Editing a minibinder against a Photobacterium DUF3293 protein

The target is a DUF3293 domain-containing protein from Photobacterium.

Target sequence: MAESSRQTVSHAMSSGESDSQALYRLWQNYQQIIFRADQALPFTTFAILTAFNPESIVLSCKENHQRQASLEAALFKLGYSFQPLDCSAPDGSWHEPSLAVAIDMVSARKIAARWHQNALYWVTQQQLTLVPVLLEKQGLTPTVLGAWQTYLHIEGSA

Starting binder sequence: LEKFYRAFDRAMERFNIVIGHEEAARLFRERFEEFIERVEGAEDREAVVEEFIQEIIGIIRRLIPEADQEYAFGIFYTLRQEKLNQARIMAANE

Folding the sequences together gives this model.
């Protein structure tokens, strides 16, 4: 997500694409998503958060994992249950470690903003929604993506 | 259980990426191998898992520079979360 999103914005500036067109492309890229886990998630209402690539700016592997470790420590200290999963582009062009967190939307948005994330994914009643966080300032609103189960790929499931 | 073992392997990989402390990594693996033997024969597997987690925490406090300890704790806290999530999944299936 972050590498593709950053390249999309950079490419738009090179090609003369407007800032609005680049933002729309970034939002469309966020909608092209799959999630991978090795087991079903034990939550019915949850957010999917990451600390990787703040504001879609690509960081080194070490910096991204440092940020993710800090997020995990914070979630544990605050008492939230969470489970790791991967999110990735359907074509495999990028992937990043993420966390499914049993949490309310208000708290999820605050945490995502603290880790400088453009957006988060939200699941409730088996519906997946892409929710702007930092990008809300640019006029984006939540976008329903569809049934959560169609976006989740459980490895080893028969 | 198998998922806990995989969580440990993932934690080790991330530890080597973020911190990369050879002596600590050797001790984590050594304690993990001892843990596998202990948990197989245990009447209270949850207690053995917790003792192992405390051994990991102790190694972090002893060997990892203070500036990096928060990262190491965050990485290995996922082992506690895996234990809790398995209990939650079993409760949800009742």
């Amino acid at each position: 997500m972050a590498e593709s999103s950053r390249q999309t914005v950079s490419h738009a500036m090179s090609s003369g694409e407007s800032d609005s067109q680049a933002l729309y492309r970034l939002w469309q890229n966020y909608q092209q998503i799959i999630f991978r886990a090795d087991q079903a998630l034990p939550f019915t209402t949850f957010a999917i958060l990451t600390a990787f690539n703040p504001e879609s700016i690509v960081l080194s592997c070490k910096e991204n994992h440092q940020r993710q470790a800090s997020l995990e420590a914070a979630l544990f200290k605050l008492g939230y249950s969470f489970q790791p999963l991967d999110c990735s582009a359907p074509d495999g062009s990028w992937h990043e470690p993420s966390l499914a967190v049993a949490i309310d939307m208000v708290s999820a948005r605050k945490i995502a903003a603290r880790w400088h994330q453009n957006a988060l994914y939200w699941v409730t009643q088996q519906q997946l929604t892409l929710v702007p966080v930092l990008l809300e300032k640019q006029g984006l609103t939540p976008t329903v993506l569809g049934a959560w189960q169609t976006y989740l790929h459980i490895e080893g499931s028969a | 259980l198998e998922k806990f073992y995989r969580a440990f392997d993932r934690a080790m990989e991330r530890f080597n990426i973020v911190i990369g402390h050879e002596e600590a990594a050797r001790l984590f693996r050594e304690r993990f191998e001892e843990f596998i033997e202990r948990v197989e024969g245990a009447e209270d597997r949850e207690a053995v898992v917790e003792e192992f987690i405390q051994e990991i925490i102790g190694i972090i406090r002893r060997l990892i520079p203070e500036a990096d300890q928060e990262y190491a704790f965050g990485i290995f806290y996922t082992l506690r979360q895996e234990k809790l999530n398995q209990a939650r999944i079993m409760a949800a299936n009742e």

Every structure described here, like every gain, loss or tie in binding, is a computational estimate rather than a measurement.

The first variant is Y71→Q, in helix 4 of the binder, where the tyrosine rests against target Q66 and A69. Predicted binding strength is far lower than for the parent sequence, the best design so far, which is therefore kept. The variant has no reliable bound structure, so the idea that glutamine cannot replace the broad aromatic surface is only an inference.

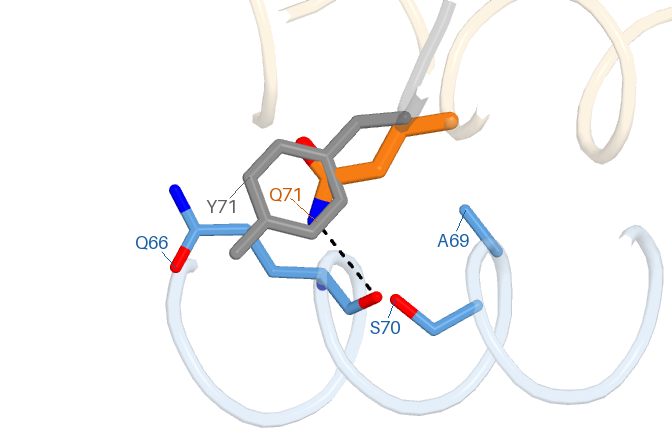
Y71→Q beside target Q66, A69 and S70, with the old side chain gray, the new one orange and target residues blue. Here and below, any dashes link polar atoms that lie close in one sampled model; the text follows the consensus of the predictions, so the two can differ.

Farther along helix 4, Y77→F removes the hydroxyl from a ring that touches target A73 and F76. Edited this way, the binder is expected to bind about as strongly, and the parent sequence stays. Phenylalanine loses target A73 but still meets F76, suggesting that the ring matters more than its hydroxyl.

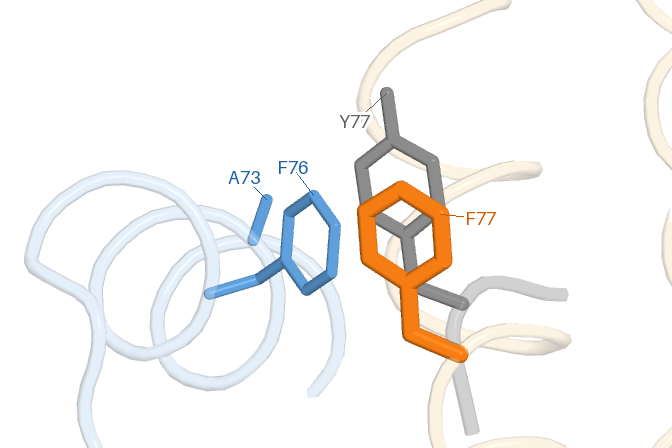
Y77→F with target A73 and F76.

Y77→K + N85→Q + R88→K replaces that same ring along with binder N85, which touches target P42 and hydrogen-bonds to the backbone of F82, and binder R88, which grazes target P42 and F43. This variant is predicted to bind far worse and is dropped. Its placement on the target is uncertain. Losing the ring is a plausible cause, but the edits cannot be separated.

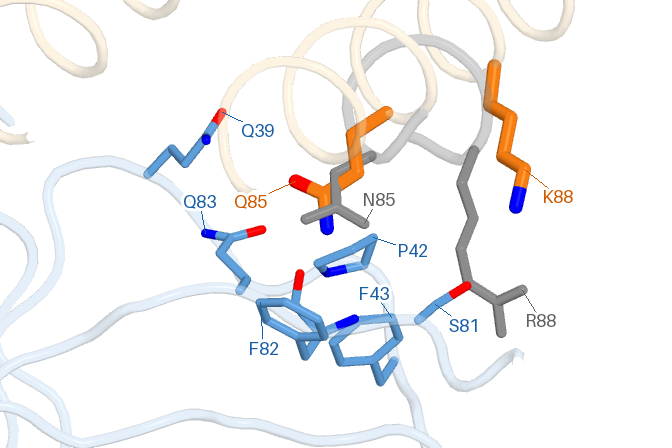
N85→Q and R88→K, overlaid on the parent pose, with target Q39, P42, F43 and F82.

K3→P + E37→R + Q86→N spans helices 1, 2 and 4. Binder K3 hydrogen-bonds to the backbone of target D38 and touches Q39, binder E37 has no lasting contact, and binder Q86 hydrogen-bonds to target Q39. With these edits, the modelled hold on the target tightens greatly, and the variant becomes the parent sequence.

The new residues do little directly: P3 and R37 make no steady contact, and N86 only brushes target Q39. Elsewhere, binder T78 gains a hydrogen bond to target E72 and packing against F82, while binder E82 settles against target P84. Binder Q81 and E82 give up their hydrogen bonds to the target. Helix 4 may be better seated, though no single edit can take the credit.

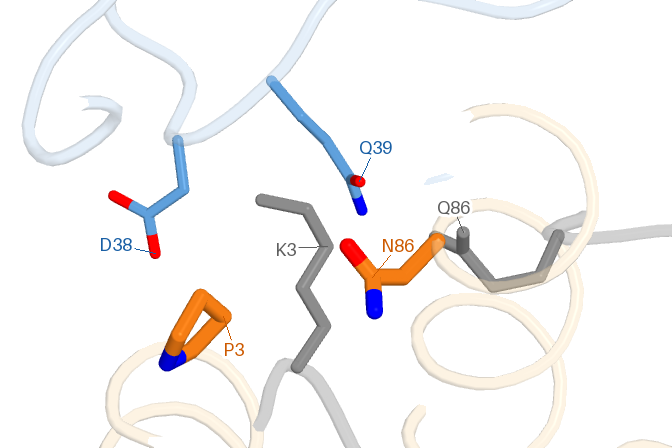
K3→P and Q86→N with target D38 and Q39.

Q81→S shortens a helix 4 side chain that lies against target F82. Computed binding strength falls far below that of the parent sequence, so the edit is discarded. Serine hydrogen-bonds to the backbone of target F82, but the packing there disappears, as does the bond from binder T78 to target E72. A new hydrogen bond apparently does not repay those losses.

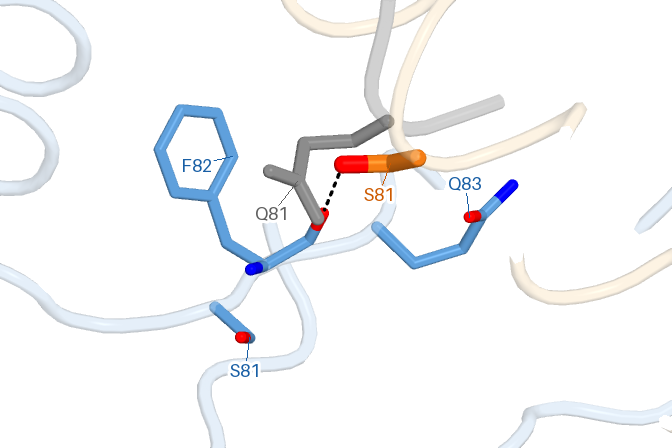
Q81→S with target S81, F82 and Q83.

Y71→Q now returns on the current parent sequence, where the tyrosine still covers target Q66 and A69. With glutamine here, the binder is predicted to bind much less strongly, and tyrosine stays. Glutamine touches target A69 and hydrogen-bonds to S70 and the Q66 backbone, yet binder T78 loses target E72 and binder E82 loses target P84. The flat ring probably supports the helix in a way that a flexible amide cannot.

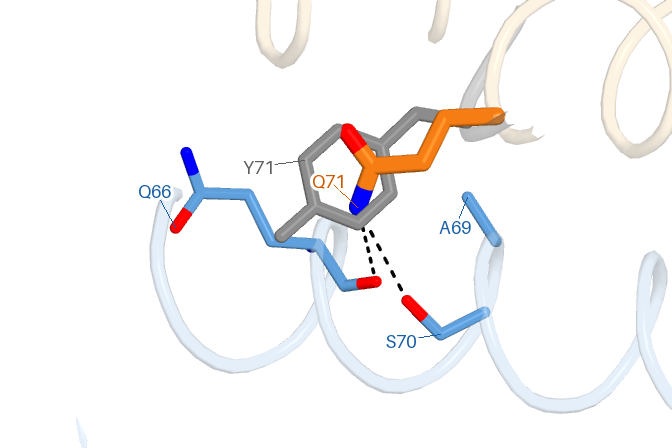
Y71→Q with target Q66, A69 and S70.

E70→R reverses the charge of a helix 4 residue that only skims target A69 and A73. The variant binds far worse in the prediction and is set aside. Arginine makes little contact beyond a graze of target A73, and binder T78 loses its bond to target E72. Repulsion from nearby target K77 could contribute, since charges act even without close packing.

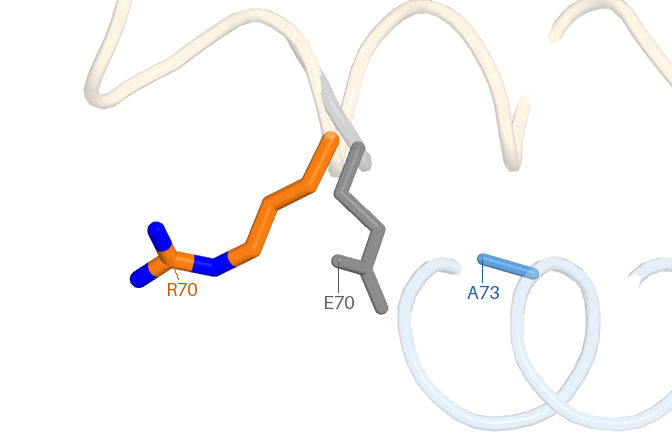
E70→R with target A73.

I75→V trims one carbon from a helix 4 residue in light contact with target A69 and E72. The predicted hold loosens sharply, so isoleucine is retained. Valine grazes the same residues, but binder T78 parts from target E72 and binder E82 from target P84. The contacts at the edited position do not explain so large an effect.

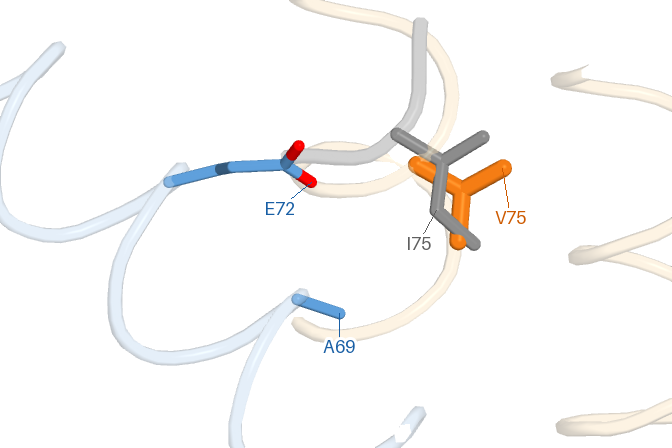
I75→V with target A69 and E72.

G74→Q adds a side chain where helix 4 passes lightly over target A69, E72 and A73. Modelled binding strength is much lower than for the parent sequence, which keeps its glycine. Glutamine presses against target A69, S70 and A73, and the binder shifts, taking its Y71 off target A69 and its T78 off target E72. Glycine likely lets the two helices approach closely.

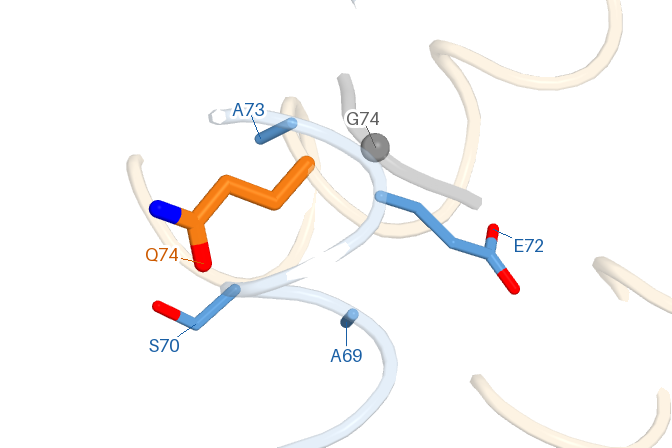
G74→Q with target A69, S70, E72 and A73.

Q81→E swaps the amide lying against target F82 for an acid of nearly the same shape. So edited, the binder is expected to bind more strongly, and this becomes the parent sequence. Glutamate keeps the packing, and its own backbone hydrogen-bonds to target Q83. Binder E70 also gains a salt bridge to target K77, and the backbone of binder E82 bonds to target Q39. Preserving side-chain length seems helpful, although the new charge has no evident partner.

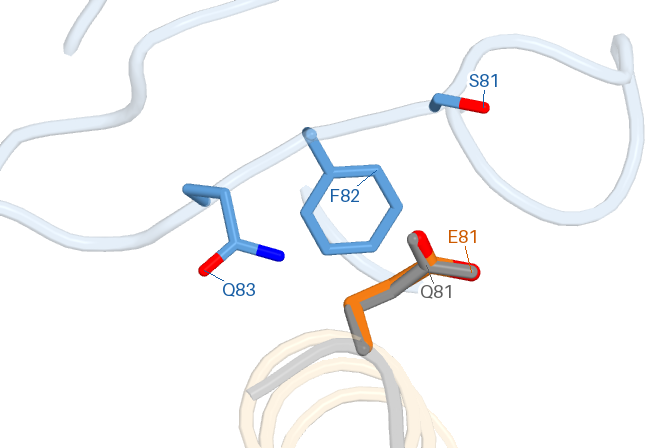
Q81→E with target S81, F82 and Q83.

Next door, E82→R changes the binder residue that leans on target P84 and bonds through its backbone to target Q39. The variant is computed to bind far worse and is not kept. Arginine forms a salt bridge with target D38 and a hydrogen bond with Q39, but leaves P84. That packing may be worth more than another bridge to an acid that helix 1 arginines have engaged from the start.

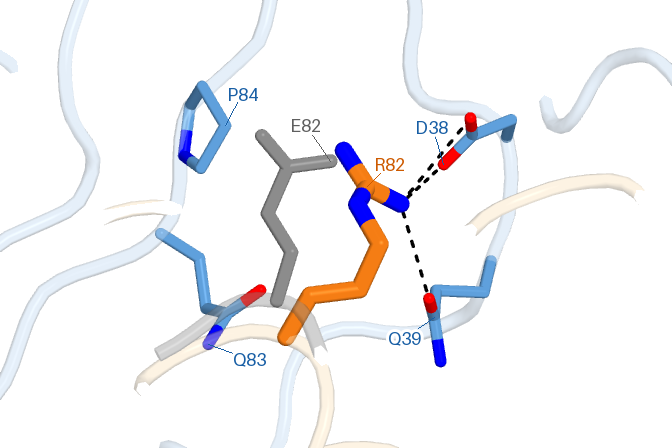
E82→R with target D38, Q39, Q83 and P84.

E81→V puts a short, branched side chain in place of the glutamate that contacts target F82 and Q83. The modelled grip weakens greatly, and glutamate stays. Valine lies against target P42 and Q83 instead of F82, while distant contacts vanish, including binder I17 with target C61 and binder Y71 with target Q66. Like serine, it may be too short to preserve the fit.

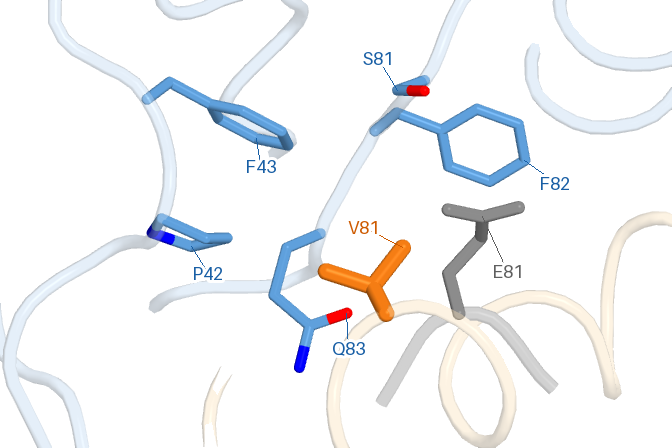
E81→V with target P42, F82 and Q83.

R10→K + I17→V + Y77→W alters both contacting helices. In helix 1, R10 forms a salt bridge with target D38 and I17 touches target C61 and H65; in helix 4, Y77 meets target F76. Predicted binding strength is far below that of the parent sequence, and none of the edits is kept. No dependable complex emerges to show which is responsible. Each preserves its chemical class, which evidently does not make the combination safe.

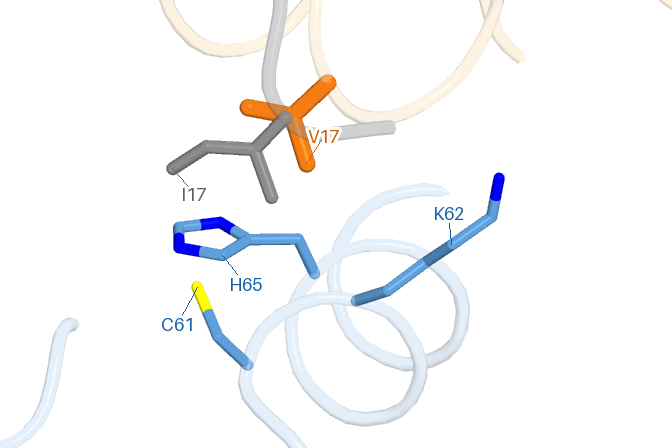
I17→V with target C61, K62 and H65.

E70→A removes the binder acid that now rests on target A73 and pairs with K77. After this edit, the binder is expected to bind much less strongly, so the parent sequence stands. Alanine scarcely reaches target A73 and cannot form the salt bridge, and binder T78 again loses target E72. Together with the arginine result, this suggests that negative charge is useful here.

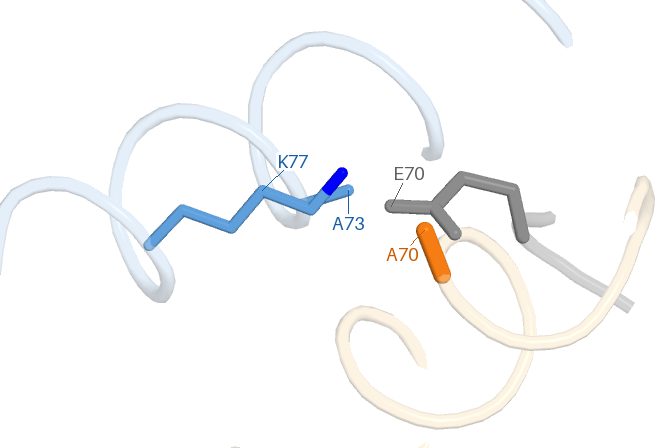
E70→A with target A73 and K77.

I17→D + Y71→S + G74→F edits binder residues facing one target helix: the isoleucine touches C61 and H65, the tyrosine covers Q66 and A69, and the glycine skims A69, E72 and A73. The variant is predicted to bind far worse and is rejected. It cannot be placed with confidence. Lost nonpolar surface and crowding at the former glycine are both possible causes.

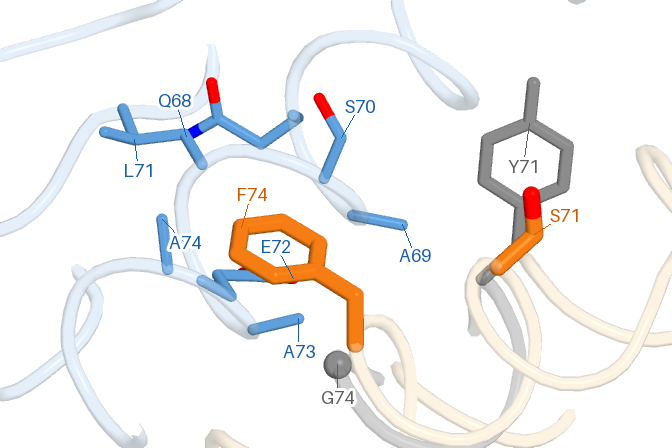
G74→F and Y71→S, overlaid on the parent pose, with target A69, S70, E72 and A73.

R29→E + Y71→D + E81→G changes a helix 2 arginine with no stable target contact, the tyrosine over target Q66 and A69, and the glutamate at target F82 and Q83. The computed hold loosens greatly, leaving the parent sequence unchanged. No trustworthy pose is available. Earlier single edits make binder positions 71 and 81 likely suspects, without settling the matter.

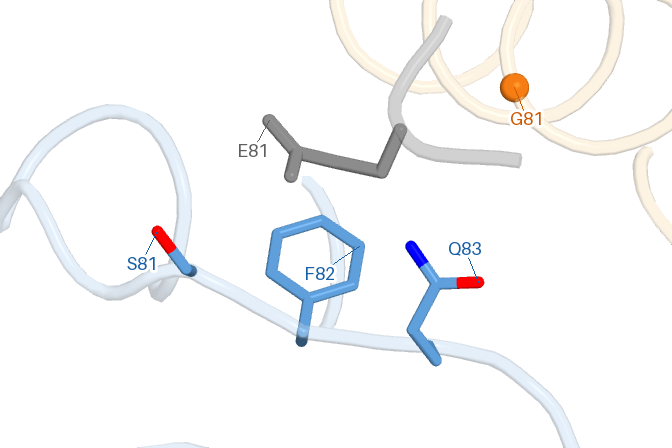
E81→G, overlaid on the parent pose, with target S81, F82 and Q83.

N85→T replaces a helix 4 asparagine that touches target P42 and Q83 and hydrogen-bonds to Q83 and the A40 backbone. Predicted binding strength is higher than for the parent sequence, and the edit is carried forward. Threonine keeps both the bond and the packing with target Q83 while giving up A40 and P42, and binder R14 gains contact with target H65. The compact side chain may fit more comfortably, but its contacts alone do not explain the gain.

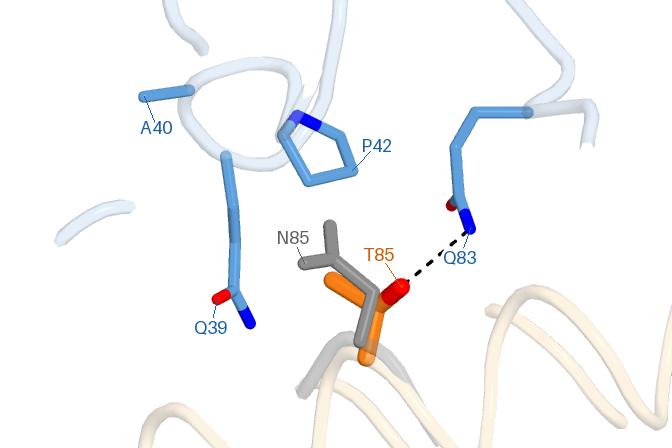
N85→T with target Q39, A40, P42 and Q83.

The best design overall carries K3→P + E37→R + Q81→E + N85→T + Q86→N. It is predicted to bind far better than the starting binder, with a confidently modelled interface.

Final binder sequence: LEPFYRAFDRAMERFNIVIGHEEAARLFRERFEEFIRRVEGAEDREAVVEEFIQEIIGIIRRLIPEADQEYAFGIFYTLREEKLTNARIMAANE

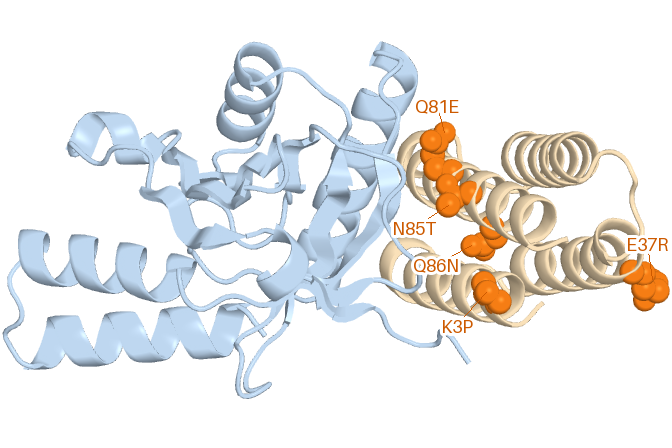
The final complex, with the target pale blue, the binder pale orange and side chains that differ from the start as orange spheres.

Against this target, the predictions favor a closely seated helix 4. Facing the target helix, they prefer an acid at binder position 70 for target K77, an aromatic ring at 71 over target Q66 and A69, glycine at 74, isoleucine at 75, and tyrosine or phenylalanine at 77 against target F76. Facing the target strand, they prefer glutamate at 81 on target F82, glutamate at 82 on target P84, and threonine at 85 for target Q83. Binder T78 is never edited, but its hydrogen bond to target E72 disappears in many poorer variants. Helix 1 supplies R6 and R10 for target D38, R14 for target E72, and nonpolar I17 and V18 around target H65, though none is tested alone.

The predictions disfavor bulk at binder position 74, loss of the ring at 71, shorter side chains at 75 or 81, and arginine at 70 or 82. A new hydrogen bond or salt bridge tends not to pay when it costs existing packing.